# Nanobody variants against a GIY-YIG domain-containing protein

The binder covers an exposed β-strand of the target, the helical surfaces on either side of it and a small patch of neighbouring loop. The target is a GIY-YIG domain-containing protein from the Patescibacteria group, and the binder is a 122-residue nanobody.

Target sequence: MFYVYALISLKNKRLYIGYTNDLRRRVKEHNTNGSIYTSKNKPYKLIYYEAFIEKLDATKQEKFYKSGYGREVLNGKIENSLRNLRA

Starting nanobody: EVKLVESGGGLVQPGGSLRLSCAASGFTFSSAHLAWYRQTPGKQRDLVADIDFIGVPIYGDSVKGRFTISRDNTKNTVYLQMNSLKPEDTAVYYCTAMEMRGGILHGLRNSWGQGTQVTVSS

All structures here are predicted, and every verdict on binding is computed from them rather than measured. Numbering is sequential along each chain and follows no antibody scheme.

At the start, the binder's CDR2 loop lies against the target helix carrying Leu23, Arg24, Val27 and Lys28, and reaches Lys45 on the strand, as does CDR1. CDR3 pairs with the strand backbone at Ile47 and Tyr49 and extends to the helix carrying Ile78 and Ser81. Each design is made from the best one so far, the incumbent, and compared with it. Replacements carry forward only when a design becomes the incumbent.

## The strand and its flanking helices

Design 1 changes binder aspartate 50 to glutamine and isoleucine 104 to glutamate. Asp50 forms a salt bridge with target Lys45, and Ile104 rests against target Tyr48 and Ile78. Predicted binding is greatly weakened relative to the incumbent, and no reliable complex emerges. Losing a charge pair and putting a carboxylate on a hydrophobic patch are both plausible causes.

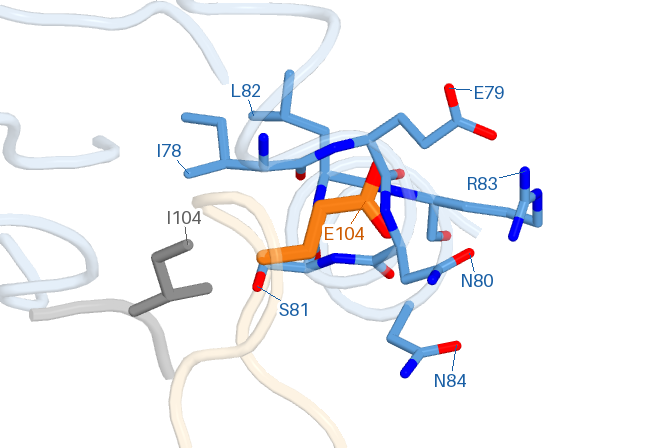
Isoleucine 104 to glutamate, overlaid on the earlier pose near target Ile78 and Ser81, with the old side chain gray, the new one orange and target residues blue. In every panel, a dashed line is a polar contact in that particular model; the text goes by what most predictions agree on, which may be fewer bonds.

Design 2 changes isoleucine 54 to leucine and glycine 55 to isoleucine. Ile54 contacts target Leu23, Arg24 and Val27, and its backbone hydrogen-bonds to Arg24, which Gly55 only grazes. The design is predicted to outperform the incumbent and takes its place. Leu54 keeps these contacts except for Val27, while Ile55 remains marginal. A better side-chain fit or a less flexible loop might help, but the contacts do not explain the gain.

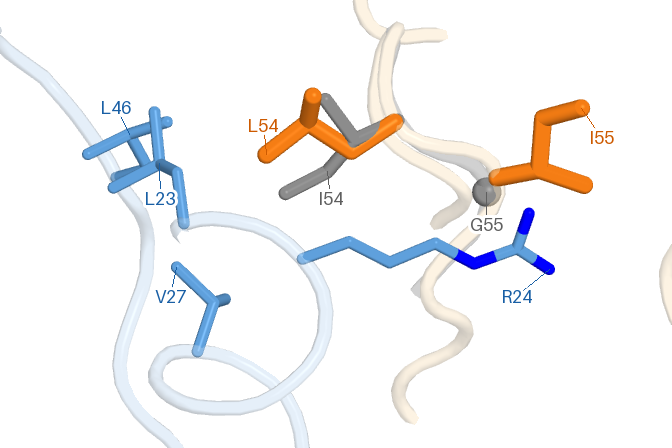
Isoleucine 54 to leucine and glycine 55 to isoleucine, with target Leu23, Arg24 and Val27.

Design 3 changes only isoleucine 104 to glutamine, at the contact with target Tyr48 and Ile78. Per the model, this probably impairs recognition severely, leaving the binder's placement uncertain. Even a neutral polar side chain fares poorly here, which suggests that the patch needs hydrophobic cover.

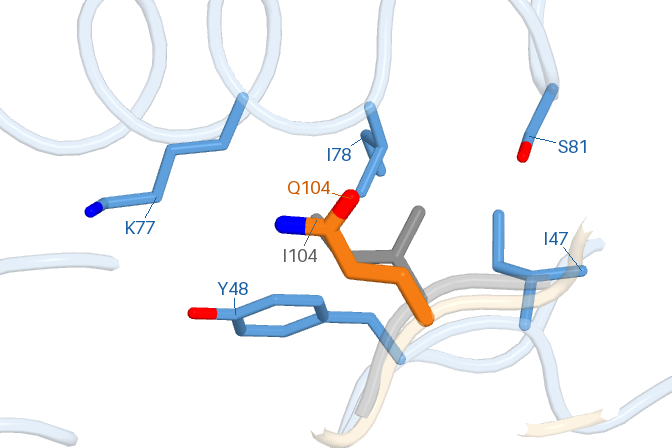
Isoleucine 104 to glutamine, with target Tyr48, Lys77 and Ile78.

Design 4 changes phenylalanine 53 to tyrosine and isoleucine 58 to tryptophan. In the incumbent, Phe53 lies against target Leu46 and Tyr49, and Ile58 against target Pro43 and Lys45. Computed binding is much weaker, with no dependable pose. The added hydroxyl may be costly to bury, or the indole may be too bulky.

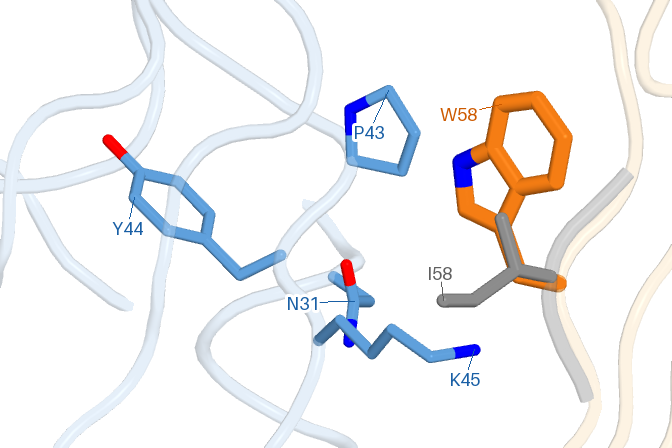
Isoleucine 58 to tryptophan, overlaid on the earlier pose near target Pro43 and Lys45.

Design 5 changes isoleucine 58 to leucine and methionine 100 to tyrosine. Ile58 meets target Pro43 and Lys45, while Met100 lies along target Leu46, Ile47 and Tyr49. The pair is predicted to underperform the incumbent by a wide margin, and its contacts cannot be assigned. Leucine branches differently from isoleucine, and a rigid ring may follow the strand less easily than methionine does, so either could spoil the fit.

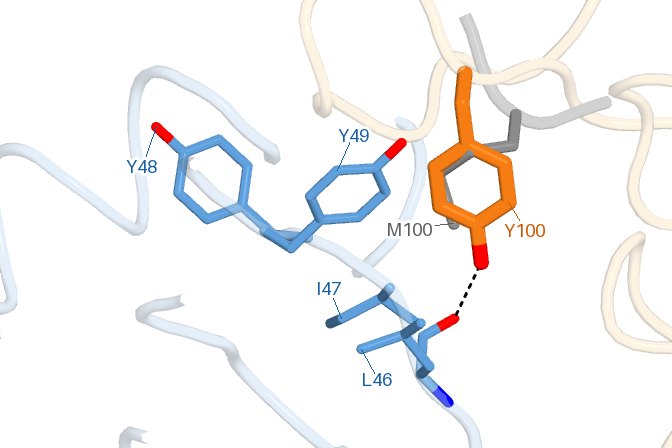
Methionine 100 to tyrosine, beside target Leu46 through Tyr49.

Design 6 changes proline 57 to arginine and glycine 107 to proline. Pro57 has no consistent target contact, and Gly107 just brushes target Asn84. According to the model, the pair probably enhances recognition, and this design becomes the incumbent. Pro107 now sits against Asn84, while Arg57 finds no steady partner. The added packing and a stiffer CDR3 may explain the gain, although an indirect contribution from Arg57 cannot be excluded.

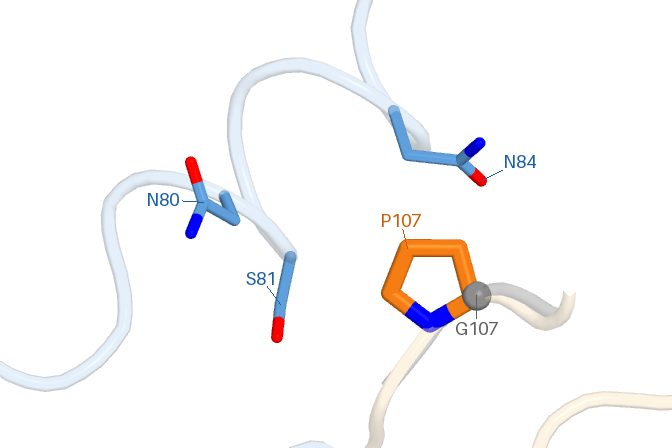
Glycine 107 to proline, with target Asn80, Ser81 and Asn84.

## Around the CDR2 face

Design 7 changes aspartate 52 to leucine and leucine 54 to tryptophan. Asp52 only skims target Val27, whereas Leu54 contacts target Leu23 and Arg24 and hydrogen-bonds to the latter through its backbone. Predicted binding drops sharply relative to the incumbent, without a well-defined complex. Tryptophan may crowd the helix, or Asp52 may be needed to shape its own loop.

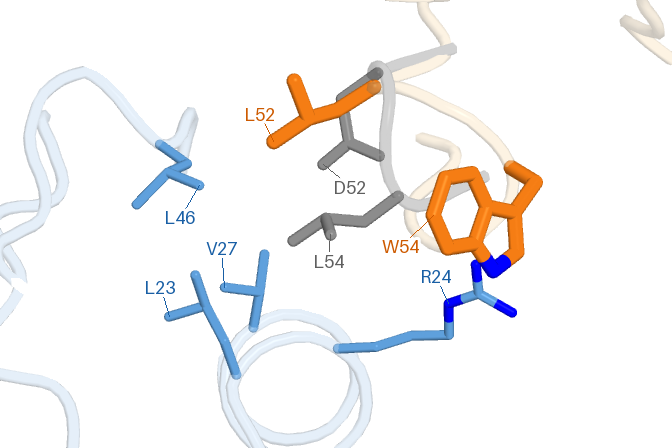
Leucine 54 to tryptophan and aspartate 52 to leucine, overlaid on the earlier pose near target Leu23, Arg24 and Val27.

Design 8 changes aspartate 52 to asparagine and isoleucine 58 to valine. Asp52 lies at the fringe of target Val27, and Ile58 in this incumbent rests on target Pro43. The design stands far below the incumbent in the predictions and cannot be placed reliably. Both replacements are conservative, so the charge at 52, the extra carbon at 58 or both appear to matter.

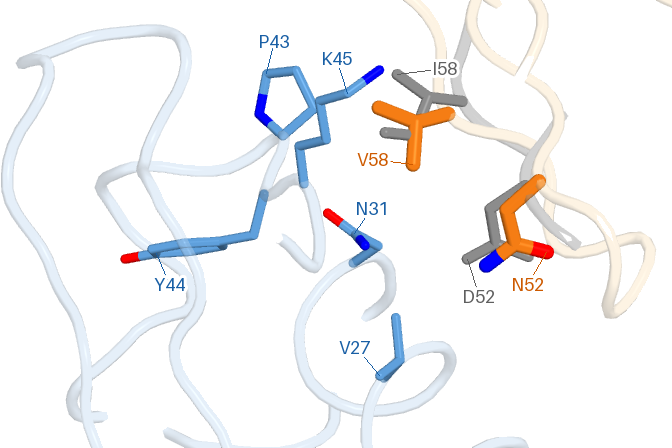
Isoleucine 58 to valine and aspartate 52 to asparagine, with target Val27, Asn31 and Pro43.

Design 9 changes aspartate 50 to glutamine and leucine 54 to valine, altering the partner of target Lys45 and the contact with target Leu23 and Arg24. The model indicates that recognition is probably much impaired, and it offers no trustworthy pose. Loss of the salt bridge is a suspect shared with design 1, though valine may also be too short to cover the helix.

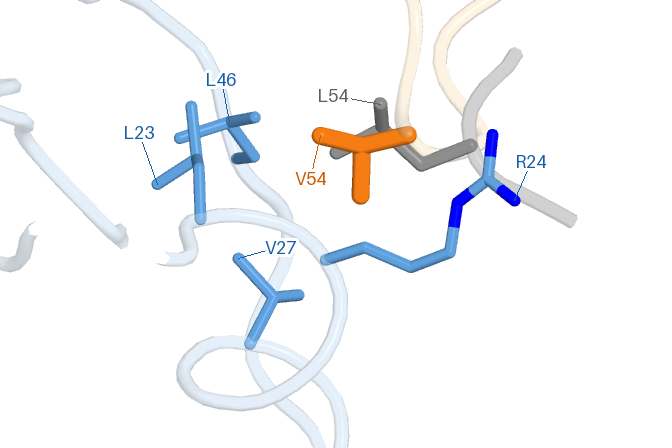
Leucine 54 to valine, with target Leu23, Arg24 and Val27.

Design 10 changes only isoleucine 58 to tyrosine, next to target Pro43. Modelled binding is greatly weakened relative to the incumbent, and the interface is unresolved. The space beside this target loop probably suits a compact aliphatic group better than an aromatic ring, a reading that also fits the tryptophan in design 4.

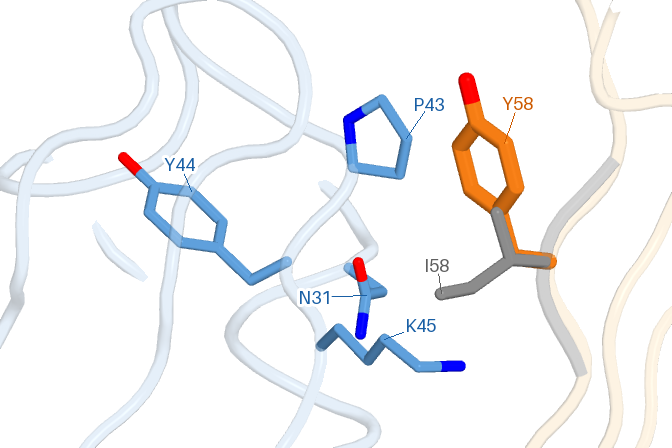
Isoleucine 58 to tyrosine, overlaid on the earlier pose near target Asn31, Pro43 and Lys45.

Design 11 changes phenylalanine 53 to tyrosine and proline 107 to glutamate. Phe53 touches target Leu46 and Tyr49, and Pro107 touches target Asn84. The design is expected to fall far short of the incumbent, and no credible binding mode appears. Tyr53 recurs from design 4, but its effect cannot be separated from the possible loss of proline's packing and rigidity.

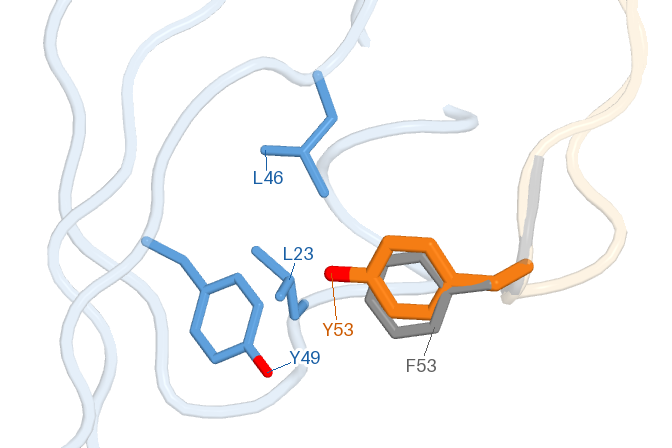
Phenylalanine 53 to tyrosine, overlaid on the earlier pose near target Leu23, Leu46 and Tyr49.

Design 12 changes valine 56 to tyrosine and isoleucine 58 to threonine. Val56 sits against target Val27 and Lys28, and Ile58 against target Pro43. Per the model, recognition probably suffers heavily, with the docking left in doubt. Tyrosine may be too large for the helix face, while threonine offers Pro43 less nonpolar surface.

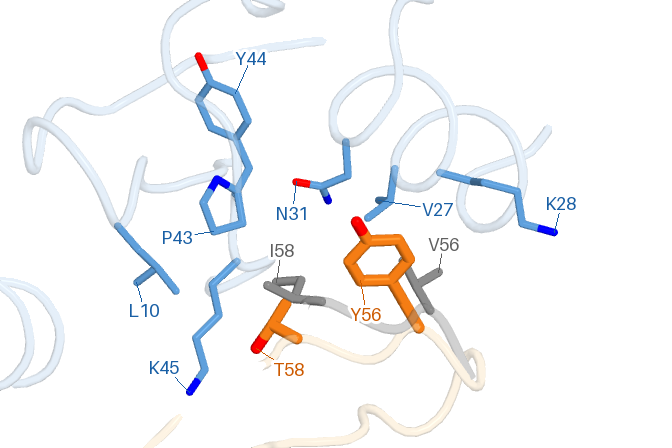
Valine 56 to tyrosine and isoleucine 58 to threonine, with target Val27, Lys28 and Pro43.

## Along the strand from Lys45 to Tyr49

Design 13 changes isoleucine 58 to valine and glycine 103 to serine. Ile58 contacts target Pro43, and Gly103 pairs backbone to backbone with target Tyr49. Predicted binding is far weaker than the incumbent's. Val58 touches target Asn31 and Pro43. Ser103 keeps the backbone pairing, and adds both packing against Tyr49 and a hydrogen bond to its backbone. Elsewhere, binder Phe53 loses target Tyr49 and binder Met100 loses target Leu46. The local gains may therefore come at the expense of more valuable hydrophobic packing.

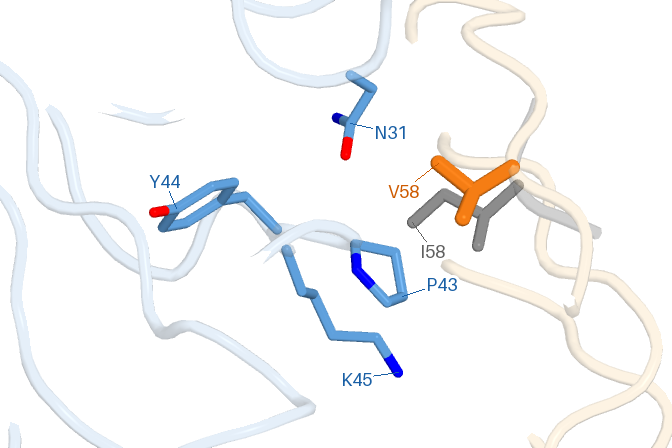
Isoleucine 58 to valine, with target Asn31, Pro43 and Lys45.

Design 14 changes only glycine 103 to tryptophan, at the backbone pairing with target Tyr49. It is predicted to underperform the incumbent by a large margin and yields no convincing complex. The pairing probably depends on a close approach or a backbone conformation that glycine permits and a bulky residue hinders.

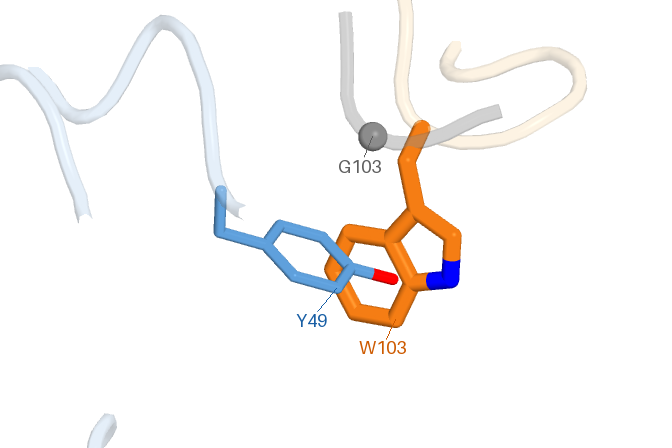
Glycine 103 to tryptophan, overlaid on the earlier pose beside target Tyr49.

Design 15 changes aspartate 50 to arginine and proline 107 to threonine, replacing the partners of target Lys45 and Asn84, respectively. In the model, this probably does severe harm to recognition, and the pose is indeterminate. Arginine would set a positive charge against Lys45, and threonine may also loosen CDR3.

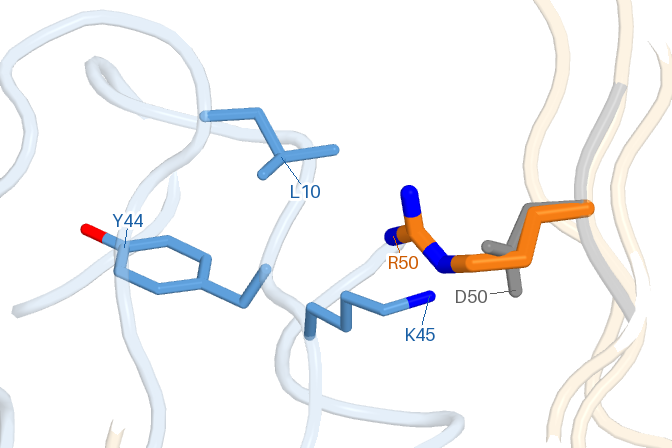
Aspartate 50 to arginine, overlaid on the earlier pose near target Leu10, Tyr44 and Lys45.

Design 16 changes isoleucine 104 to histidine and leucine 105 to tyrosine. Ile104 covers target Tyr48 and Ile78. Leu105 lies on target Lys45 and Ile47, and its backbone hydrogen-bonds to target Ile47 and Ser81. Computed binding is greatly reduced relative to the incumbent, with no reliable geometry. A polar histidine fits the earlier pattern at 104, although the larger ring at 105 could also disturb the backbone pairing.

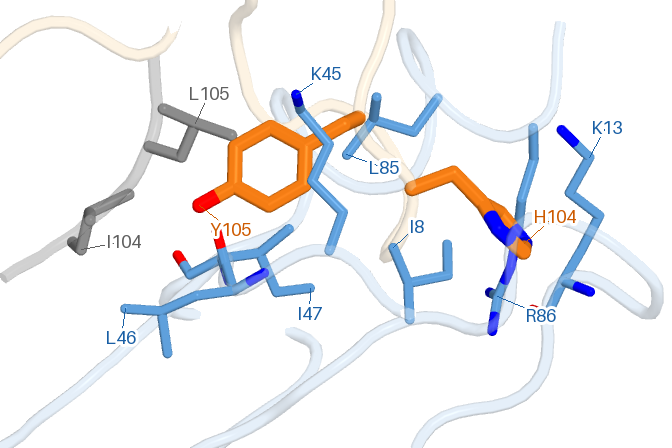
Isoleucine 104 to histidine and leucine 105 to tyrosine, overlaid on the earlier pose near target Lys45, Ile47 and Leu85.

Design 17 changes only phenylalanine 53 to arginine, where the ring meets target Leu46 and Tyr49. It trails the incumbent badly in the predictions, and its contacts remain undefined. A charged, flexible side chain is probably a poor substitute for a phenyl ring on this largely nonpolar surface.

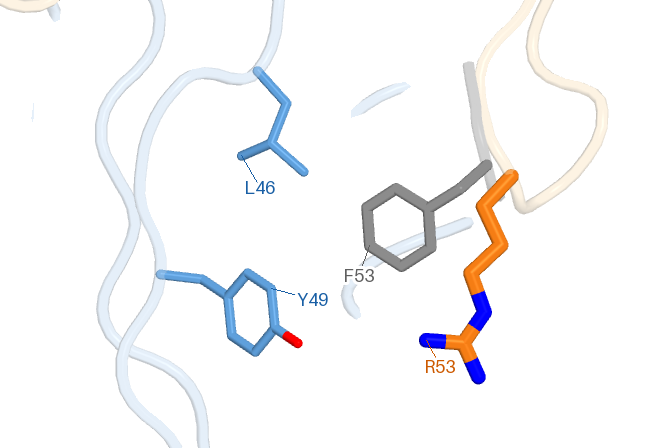
Phenylalanine 53 to arginine, overlaid on the earlier pose near target Leu46 and Tyr49.

Design 18 changes aspartate 50 to glutamate and valine 56 to glutamine. Asp50 pairs with target Lys45, and Val56 contacts target Val27 and Lys28. The model suggests that recognition is probably strongly impaired, and it does not place the binder with confidence. Because the negative charge is retained, the likely causes are glutamate's extra length, glutamine's polarity beside Val27, or both.

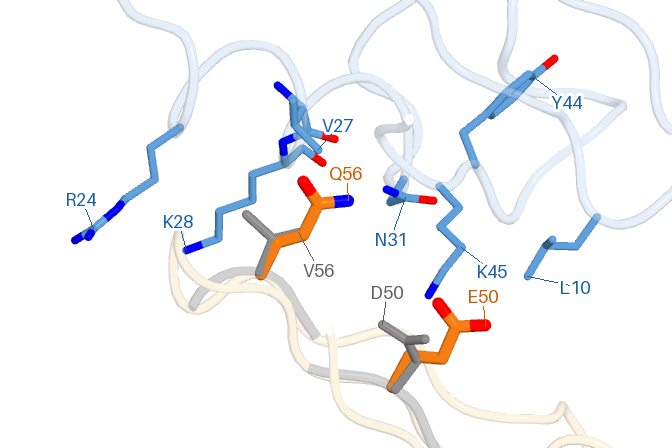
Valine 56 to glutamine and aspartate 50 to glutamate, overlaid on the earlier pose near target Val27, Lys28 and Lys45.

Design 19 changes only histidine 33 to serine in CDR1, where the incumbent's histidine rests on target Leu46. Predicted binding is improved, and this design becomes the incumbent. Ser33 hydrogen-bonds to target Lys45 and binder Ile58 regains contact with that lysine, although binder Phe53 loses target Tyr49. The small hydroxyl side chain may give Lys45 both a polar partner and room to settle between CDR1 and CDR2.

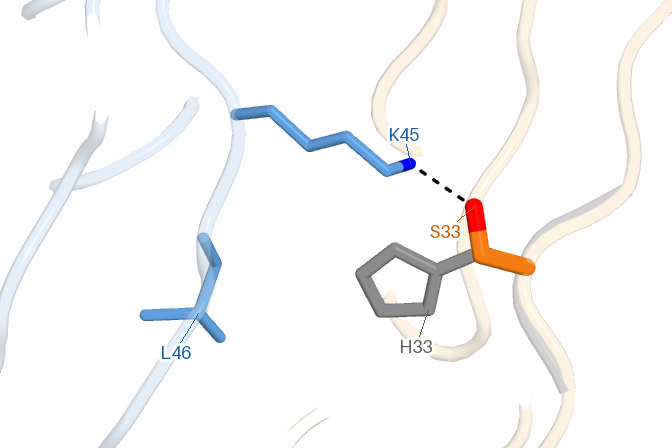
Histidine 33 to serine, with target Lys45 and Leu46.

## The whole interface

Design 19 is the best overall, with a confidently modelled interface and predicted binding far better than that of the start. It carries histidine 33 to serine, isoleucine 54 to leucine, glycine 55 to isoleucine, proline 57 to arginine and glycine 107 to proline.

Final nanobody: EVKLVESGGGLVQPGGSLRLSCAASGFTFSSASLAWYRQTPGKQRDLVADIDFLIVRIYGDSVKGRFTISRDNTKNTVYLQMNSLKPEDTAVYYCTAMEMRGGILHPLRNSWGQGTQVTVSS

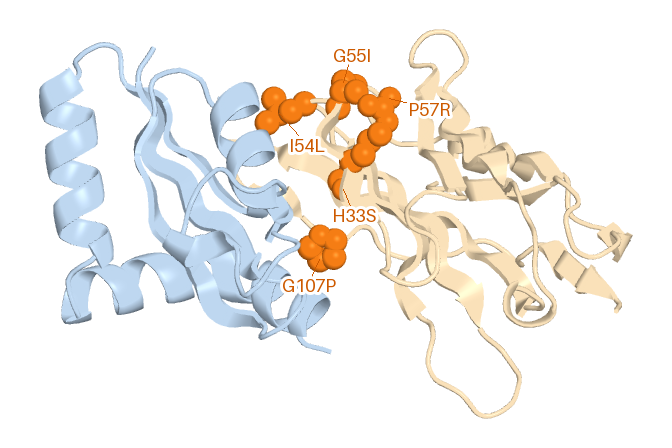
The whole final complex, with the target pale blue, the binder pale orange and the side chains that differ from the start as orange spheres.

The predictions favor a binder that surrounds target Lys45 with a salt bridge from Asp50, a hydrogen bond from a small Ser33 and aliphatic packing from Ile58. They also favor backbone pairing of binder Gly103 and Leu105 with the target strand, flanked by hydrophobic side chains: Phe53 on target Leu46, Met100 on target Leu46 and Tyr49, and Ile104 on target Tyr48 and Ile78. Against the helices, the preferred design uses the compact nonpolar residues Leu54, Val56 and Pro107, along with Met98, which touches target Leu85 and is never varied.

The evidence is clearest at binder positions 33, 53, 58, 103 and 104, where replacements are made alone. There the predictions prefer serine to histidine at 33 and argue against arginine at 53, an aromatic ring at 58, bulk at 103 and polarity at 104. Paired replacements suggest, less directly, leaving Asp50, Asp52 and Val56 unchanged. Even conservative replacements, or ones that add local contacts, can accompany a large predicted loss, so each is best judged by the packing of the whole interface.